The target is UPF0102 protein LY56_00709 from Rhodobacterales.

Target sequence: MRQERNYHAGLAAETSVLRQYLAAGYALLAQRFRGDQGEIDLILQRGDDVIFVEVKKSRTFEAAALRLGSRQIARILDTASEFLGTQPRGQLTPTRFDVALVNSVGEVTVLENALAP

Starting minibinder sequence: SKLTKKELEELRTLLINLIKLFLKLKIEEIKEKGFSKKEAFEATQKNLKEAFNIFKKVKEREPELFPEGENLEELAKKIFDEVFEKVMNQ

Here is the predicted structure of the unmutated complex.
């Protein structure tokens, strides 16, 4: 029961983020895309760009920053590469990585292009 | 499982961008309350301390993210000052 509530709470946050991206003109390509080494919460498209989105509740922001790890980022990048293998342009597809923070009232804050300076 | 130099730079960039966003949100909350610039600066010093503590804890686990000899307090202060000025000048 607690595991199901946490799963549904996570899905509610992802739905709020997805709704905001759809309203901004993005198209959904995949949700909870599972690769060999990891999972990506949302994968969107706008024009030729594929956008990989990691959804985090804002209450876990400090915890997420404190748990930043080389293995976690490597798994996300490997999973993104696996997804790109399914796309017409493959690894040549223009990409972007975003982090979406969701607060307790469902408000979404997006860090666009989080891996770029 | 060693990260490449490029992957380490990307992870460091992600960490810095997350800290910038954290500070931006905290400073914006204070600005919205109508404090003077001096009052806002004083009120957000606790958030600078939080950013510094996050850098310290990440370095304990992933020391390769930080150049040898880098002063984390100076790093946090540089980032805070940049974000504070940007938010308060909007």
């Amino acid at each position: 029961m607690r595991q199901e509530r946490n799963y549904h709470a996570g899905l509610a946050a992802e739905t709020s983020v997805l709704r905001q991206y759809l309203a901004a003109g993005y198209a959904l390509l995949a949700q909870r895309f599972r690769g060999d080494q990891g999972e990506i919460d949302l994968i969107l498209q706008r024009g030729d760009d594929v956008i990989f989105v990691e959804v985090k509740k804002s209450r876990t922001f400090e915890a997420a920053a404190l748990r930043l790890g080389s293995r976690q980022i490597a798994r996300i990048l490997d999973t993104a590469s696996e997804f790109l293998g399914t796309q017409p342009r493959g690894q040549l597809t223009p990409t972007r990585f975003d982090v979406a923070l969701v607060n307790s009232v469902g408000e979404v804050t997006v860090l666009e292009n989080a891996l770029a300076p | 499982s060693k990260l490449t130099k490029k992957e380490l730079e990307e992870l460091r960039t992600l960490l810095i961008n997350l800290i910038k966003l954290f500070l931006k949100l905290k400073i914006e909350e204070i600005k919205e309350k109508g404090f003077s610039k001096k009052e806002a600066f004083e009120a957000t010093q606790k958030n600078l301390k939080e950013a510094f503590n996050i850098f310290k804890k990440v370095k304990e686990r992933e020391p390769e993210l930080f150049p040898e000899g880098e002063n984390l307090e100076e790093l946090a202060k540089k980032i805070f000052d940049e974000v504070f000025e940007k938010v308060m000048n909007q």

All structures and binding effects described here are computed predictions, not measurements.

## Step 1: I54M and R61Y

In the binder's second helix, Ile54 rests against target Glu62, and Arg61 hydrogen-bonds to the backbone of target Leu66 and Leu68. With I54M and R61Y, the design is predicted to bind far more weakly than the start, which remains the reference. No reliable bound structure emerges. The new side chains may fit poorly, but their effects cannot be separated.

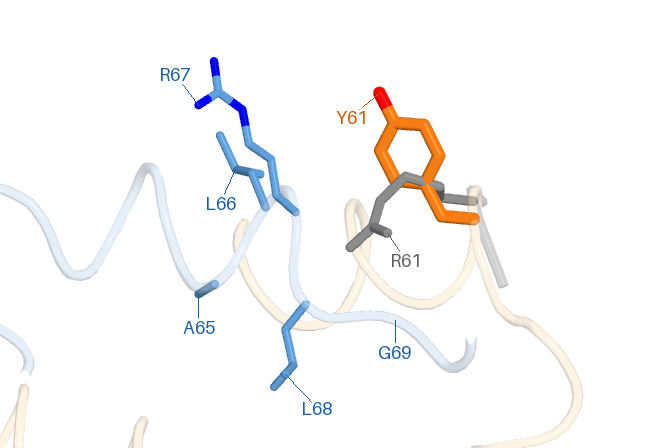
R61Y, with the old side chain in gray, the new one in orange and target Ala65 through Gly69 in blue. In every panel, a dashed line is a polar contact in that particular model; a bond that most other predictions lack is treated as absent in the text.

## Step 2: N17M

Asn17, in the binder's first helix, touches target Leu111 and hydrogen-bonds to the backbone of Ala114 and Ala116. N17M is expected to hurt greatly, and the variant's placement is uncertain. Methionine has no side-chain amide, so the likely cost is the loss of those hydrogen bonds.

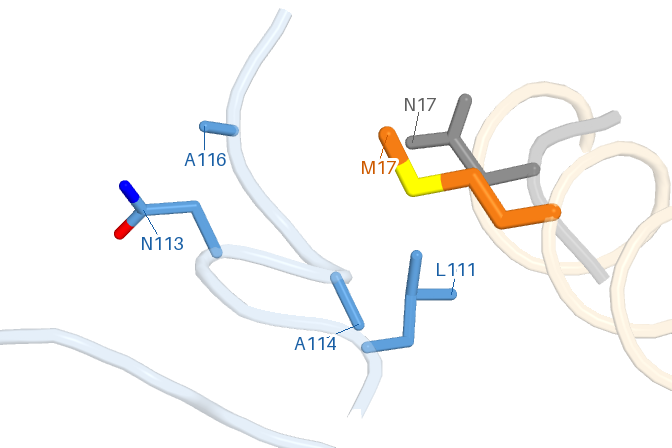
N17M beside target Leu111, Ala114 and Ala116.

## Step 3: L3I

L3I alters a loop residue near the binder's N-terminus that contacts target Ser70 and Ala74. The modelled interaction gets much stronger, and this variant becomes the reference. Ile3 touches only Ser70, so the contacts do not explain the gain. Isoleucine branches closer to the backbone, which might favor a suitable loop shape.

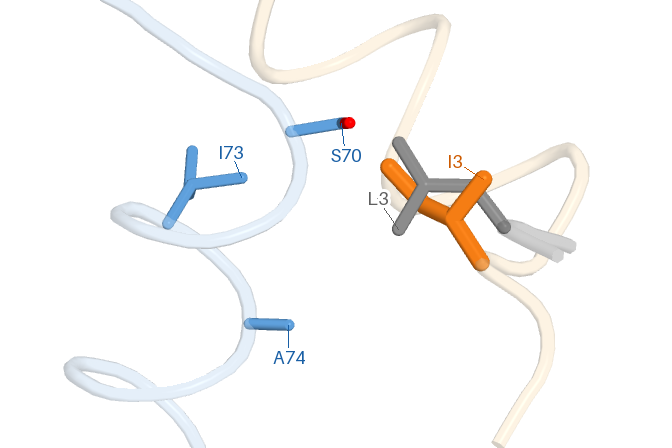
L3I with target Ser70, Ile73 and Ala74.

## Step 4: K57I and E62L

Binder Lys57, in the second helix, forms a salt bridge with target Glu62 and touches Leu66. The binder's own Glu62, in a loop, hydrogen-bonds to the backbone and side chain of target Ser70. Together, K57I and E62L are expected to hurt badly. No dependable complex is obtained. Both replacements remove polar groups used at the interface, and either could be responsible.

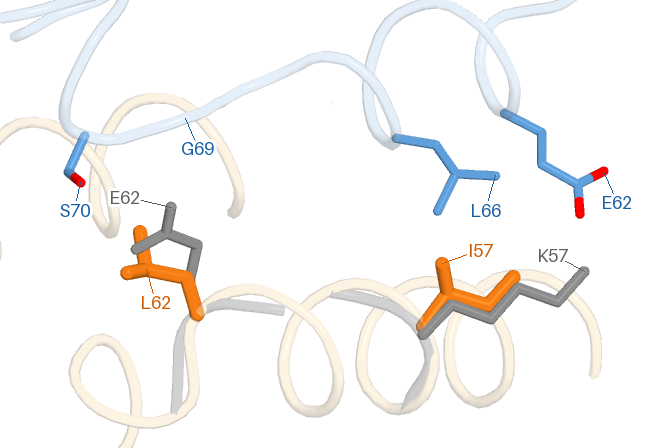
K57I and E62L laid onto the reference pose, near target Glu62, Leu66 and Ser70.

## Step 5: N17L

N17L puts a side chain of similar size where binder Asn17 meets target Leu111 and the backbone of Ala114 and Ala116. This variant is predicted to bind far worse. Its contacts cannot be assigned, but since leucine is nonpolar, the result suggests that filling the space is no substitute for hydrogen bonding.

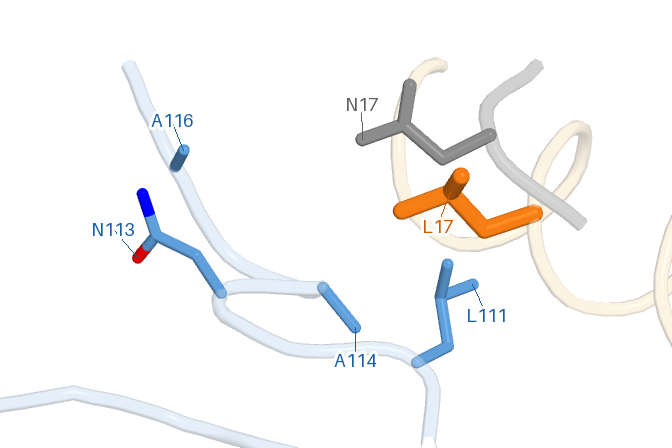
N17L next to target Leu111, Ala114 and Ala116.

## Step 6: L15G and F22M

In the binder's first helix, Leu15 lies against target Leu68 and Phe22 against target Phe61. With L15G and F22M, the modelled interaction gets weaker. Met22 still reaches Phe61, whereas Gly15 makes no lasting contact. Glycine removes nonpolar surface and tends to destabilize helices, making it a plausible cause, though losing the aromatic ring may also matter.

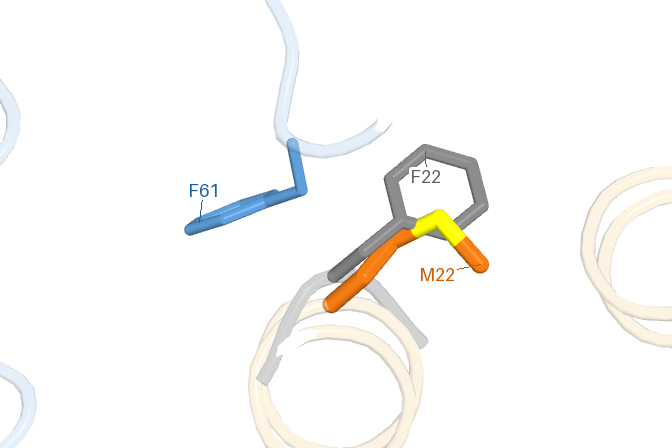
F22M and target Phe61.

## Step 7: E62N

E62N changes only the binder loop residue that hydrogen-bonds to target Ser70. The design is predicted to bind much more weakly, and it has no well-defined position on the target. Asparagine is polar but shorter and uncharged, so the bonds to Ser70 probably depend on glutamate's reach, its charge or both.

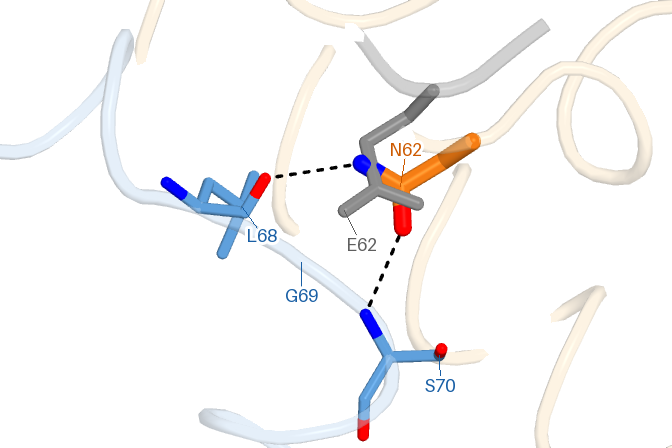
Binder E62N near target Leu68, Gly69 and Ser70.

## Step 8: F52I and R61D

F52I and R61D both fall in the binder's second helix. Phe52 has no consistent target contact, while Arg61 in this reference hydrogen-bonds to the backbone of target Leu66. Predicted binding is about the same, and the reference is kept.

Neither Ile52 nor Asp61 engages the target steadily. Unless the replacements offset each other, the arginine's bond is dispensable. The loss in step 1 may therefore reflect the tyrosine or I54M more than the missing arginine.

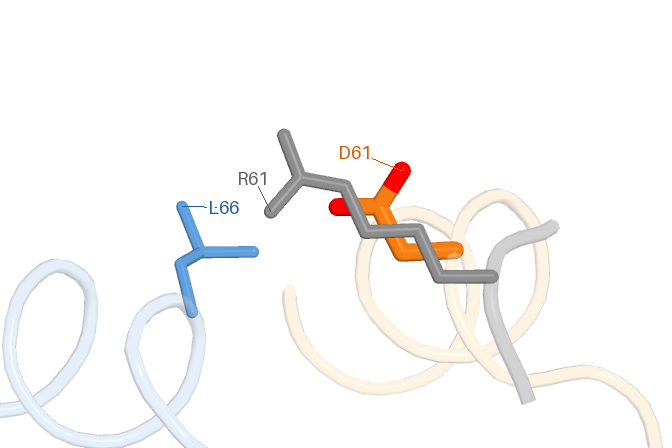
R61D and target Leu66.

## Step 9: K57L

K57L removes the charge from the binder lysine that pairs with target Glu62 and leans on Leu66. The modelled interaction is essentially unchanged, so the replacement is not carried forward. Leu57 keeps the Leu66 contact without the salt bridge, which apparently adds little. Along with step 7, this points to E62L as the likelier problem in step 4, although K57I is not tested alone.

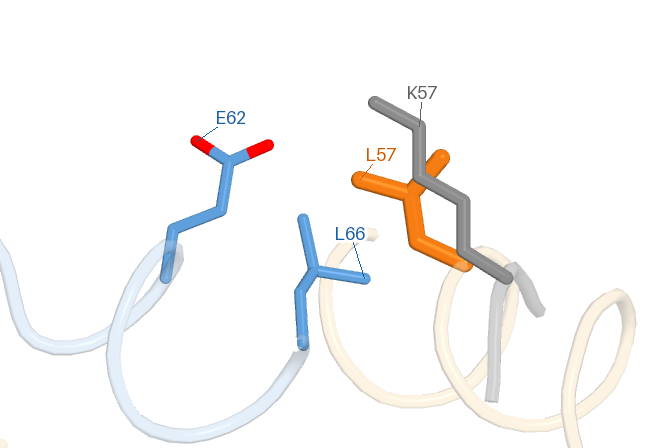
K57L with target Glu62 and Leu66.

## Step 10: L21D

Leu21, in the binder's first helix, contacts target Phe61. L21D is expected to hurt severely. The bound arrangement is unresolved, but a short, charged side chain would probably lose contact with water beside the aromatic ring without gaining a compensating partner.

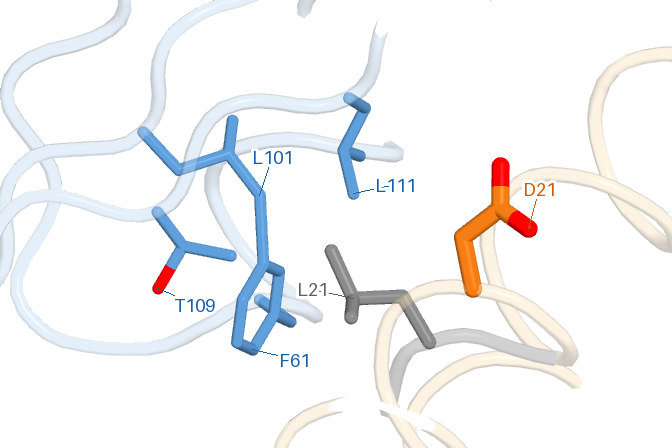
L21D among target Phe61, Leu101, Thr109 and Leu111.

## Step 11: N17Y

N17Y introduces an aromatic ring where binder Asn17 touches target Leu111 and bonds to the backbone of Ala114 and Ala116. The modelled interaction gets far weaker, leaving no trustworthy structure to inspect. Tyrosine can hydrogen-bond, but its hydroxyl lies at the end of a long, rigid side chain. Like methionine and leucine, it presumably cannot reproduce the bonding of the compact amide.

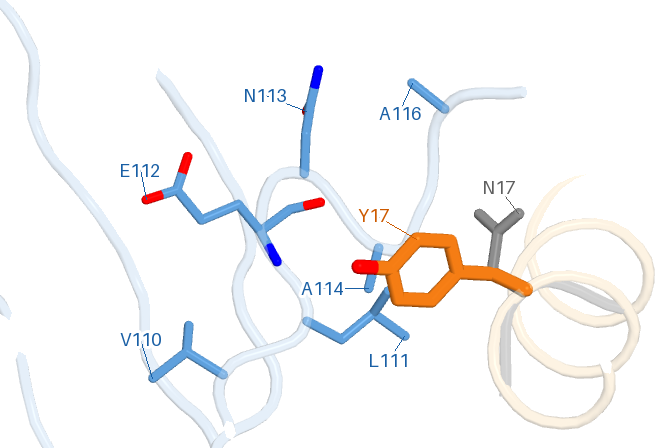
N17Y laid onto the reference pose, near target Leu111, Ala114 and Ala116.

## Step 12: I3L and L21F

I3L restores the binder's leucine beside target Ser70, and L21F enlarges the residue touching target Phe61. The resulting design is predicted to bind worse.

Leu3 still meets Ser70. Phe21 contacts target Leu101, Thr109 and Leu111 instead of Phe61, and binder Asn17 loses its contact with Leu111. Reversing step 3 could account for the whole decline, so phenylalanine is not necessarily harmful.

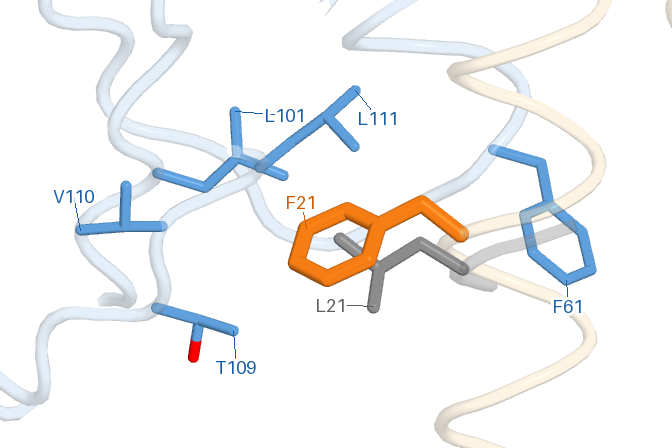
L21F among target Phe61, Leu101, Thr109 and Leu111.

## Step 13: L11A and L21Q

On the binder's first helix, Leu11 sits against target Gly69, Ser70 and Ile73, and Leu21 against Phe61. With L11A and L21Q, the design is predicted to bind more tightly and becomes the reference.

Ala11 retains Ser70 and Ile73, while Gln21 touches target Phe61 and Leu111. Elsewhere, binder Ile3 gains target Arg71, and binder Leu14 gains Ile73 and Phe97. Binder Thr13 and Leu15 lose contact with Pro117 and Leu68, respectively.

The smaller alanine may let the helix settle differently, and glutamine, longer than aspartate and neutral, may avoid the penalty of step 10. Neither replacement can be credited alone.

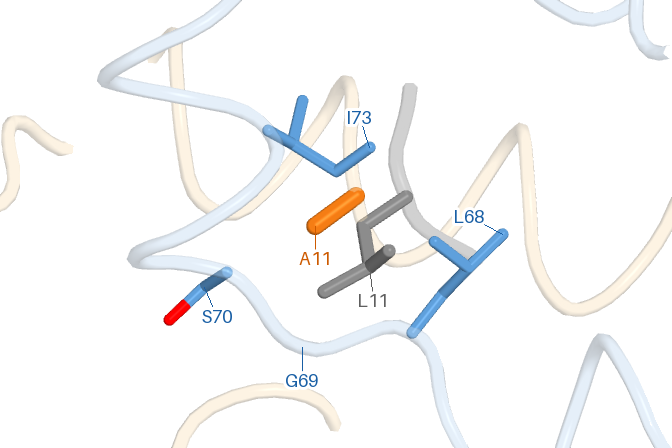
L11A facing target Leu68, Gly69, Ser70 and Ile73.

## Step 14: L8V and L14E

In the same binder helix, Leu8 only grazes target Ser70, whereas Leu14 nestles among target Leu68, Ile73, Phe97, Ala114 and Leu115. Combining L8V and L14E is expected to hurt greatly, and the binder cannot be placed with confidence. Burying a charge in that nonpolar patch is the likelier cause, although valine's lower preference for helices may contribute.

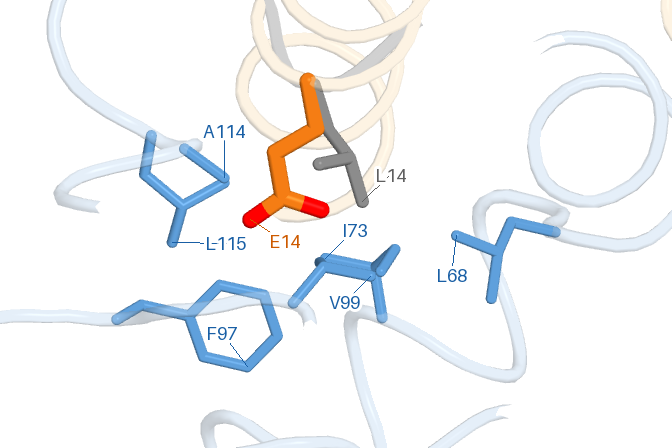
L14E laid onto the reference pose, among target Leu68, Ile73, Phe97 and Leu115.

## Step 15: E10L

Binder Glu10, also in the first helix, makes only marginal contact with target Leu77 and Leu115. The E10L variant is predicted to bind better and takes over as the reference.

Leu10 packs against both target leucines. Binder Thr13 regains target Pro117, while binder Leu14 loses Phe97. A nonpolar side chain probably suits these neighbors better than a carboxylate, extending the helix's hydrophobic face.

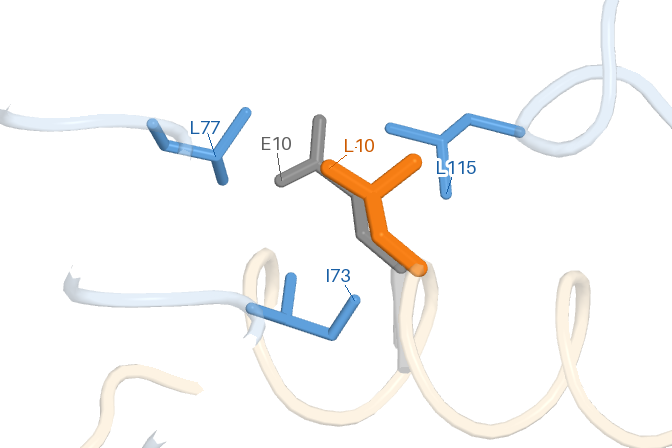
E10L with target Ile73, Leu77 and Leu115.

## Step 16: N17A and Q21L

N17A and Q21L remove two binder amides: Asn17 bonds to the backbone of target Ala114 and Ala116, and Gln21 touches Phe61. The modelled interaction gets much weaker, so the reference stands.

Ala17 touches Ala114 without the hydrogen bonds, and Leu21 contacts target Leu101 and Thr109. Binder Thr13 loses Ala116 and Pro117, although binder Glu7 and Leu10 gain target Ile73 and Ala11 gains Gly69. Given the other replacements at position 17, N17A is the likely main cause, but Q21L may share the cost.

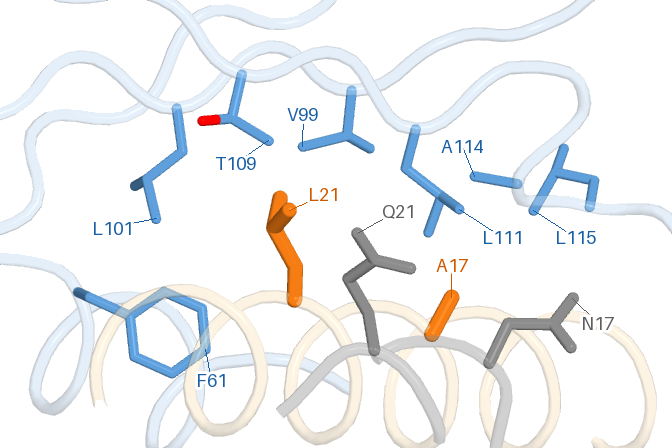
N17A and Q21L near target Phe61, Leu101, Thr109 and Ala114.

## What the predictions favor

The best design is the reference from step 15, carrying L3I, E10L, L11A and L21Q. It is predicted to bind far more tightly than the start, with a confidently modelled interface.

Final sequence: SKITKKELELARTLLINLIKQFLKLKIEEIKEKGFSKKEAFEATQKNLKEAFNIFKKVKEREPELFPEGENLEELAKKIFDEVFEKVMNQ

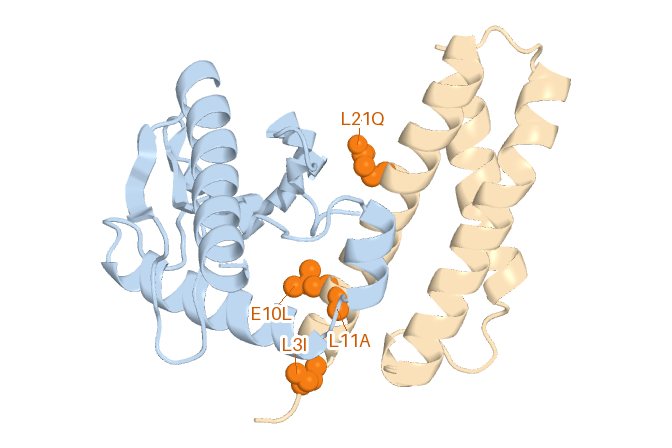
The final complex, with the target in pale blue, the binder in pale orange and side chains that differ from the start as orange spheres.

The predictions favor a binder whose first helix combines a largely nonpolar face with a precise polar anchor. That anchor is Asn17, bonded to the backbone of target Ala114 and Ala116. Leucine at binder position 10 covers target Leu77 and Leu115, and leucine at 14 meets Leu68, Ala114 and Leu115. A small alanine at 11 and a neutral glutamine at 21 are favored as a pair.

In the binder's loops, the preferred residues are isoleucine at 3 and glutamate at 62, both engaging target Ser70. The polar contacts of binder Lys57 and Arg61 appear less important.

The predictions argue against replacing binder Asn17 or Glu62, and against a negative charge at position 21 or, probably, 14. They also disfavor the combinations L15G with F22M and I54M with R61Y.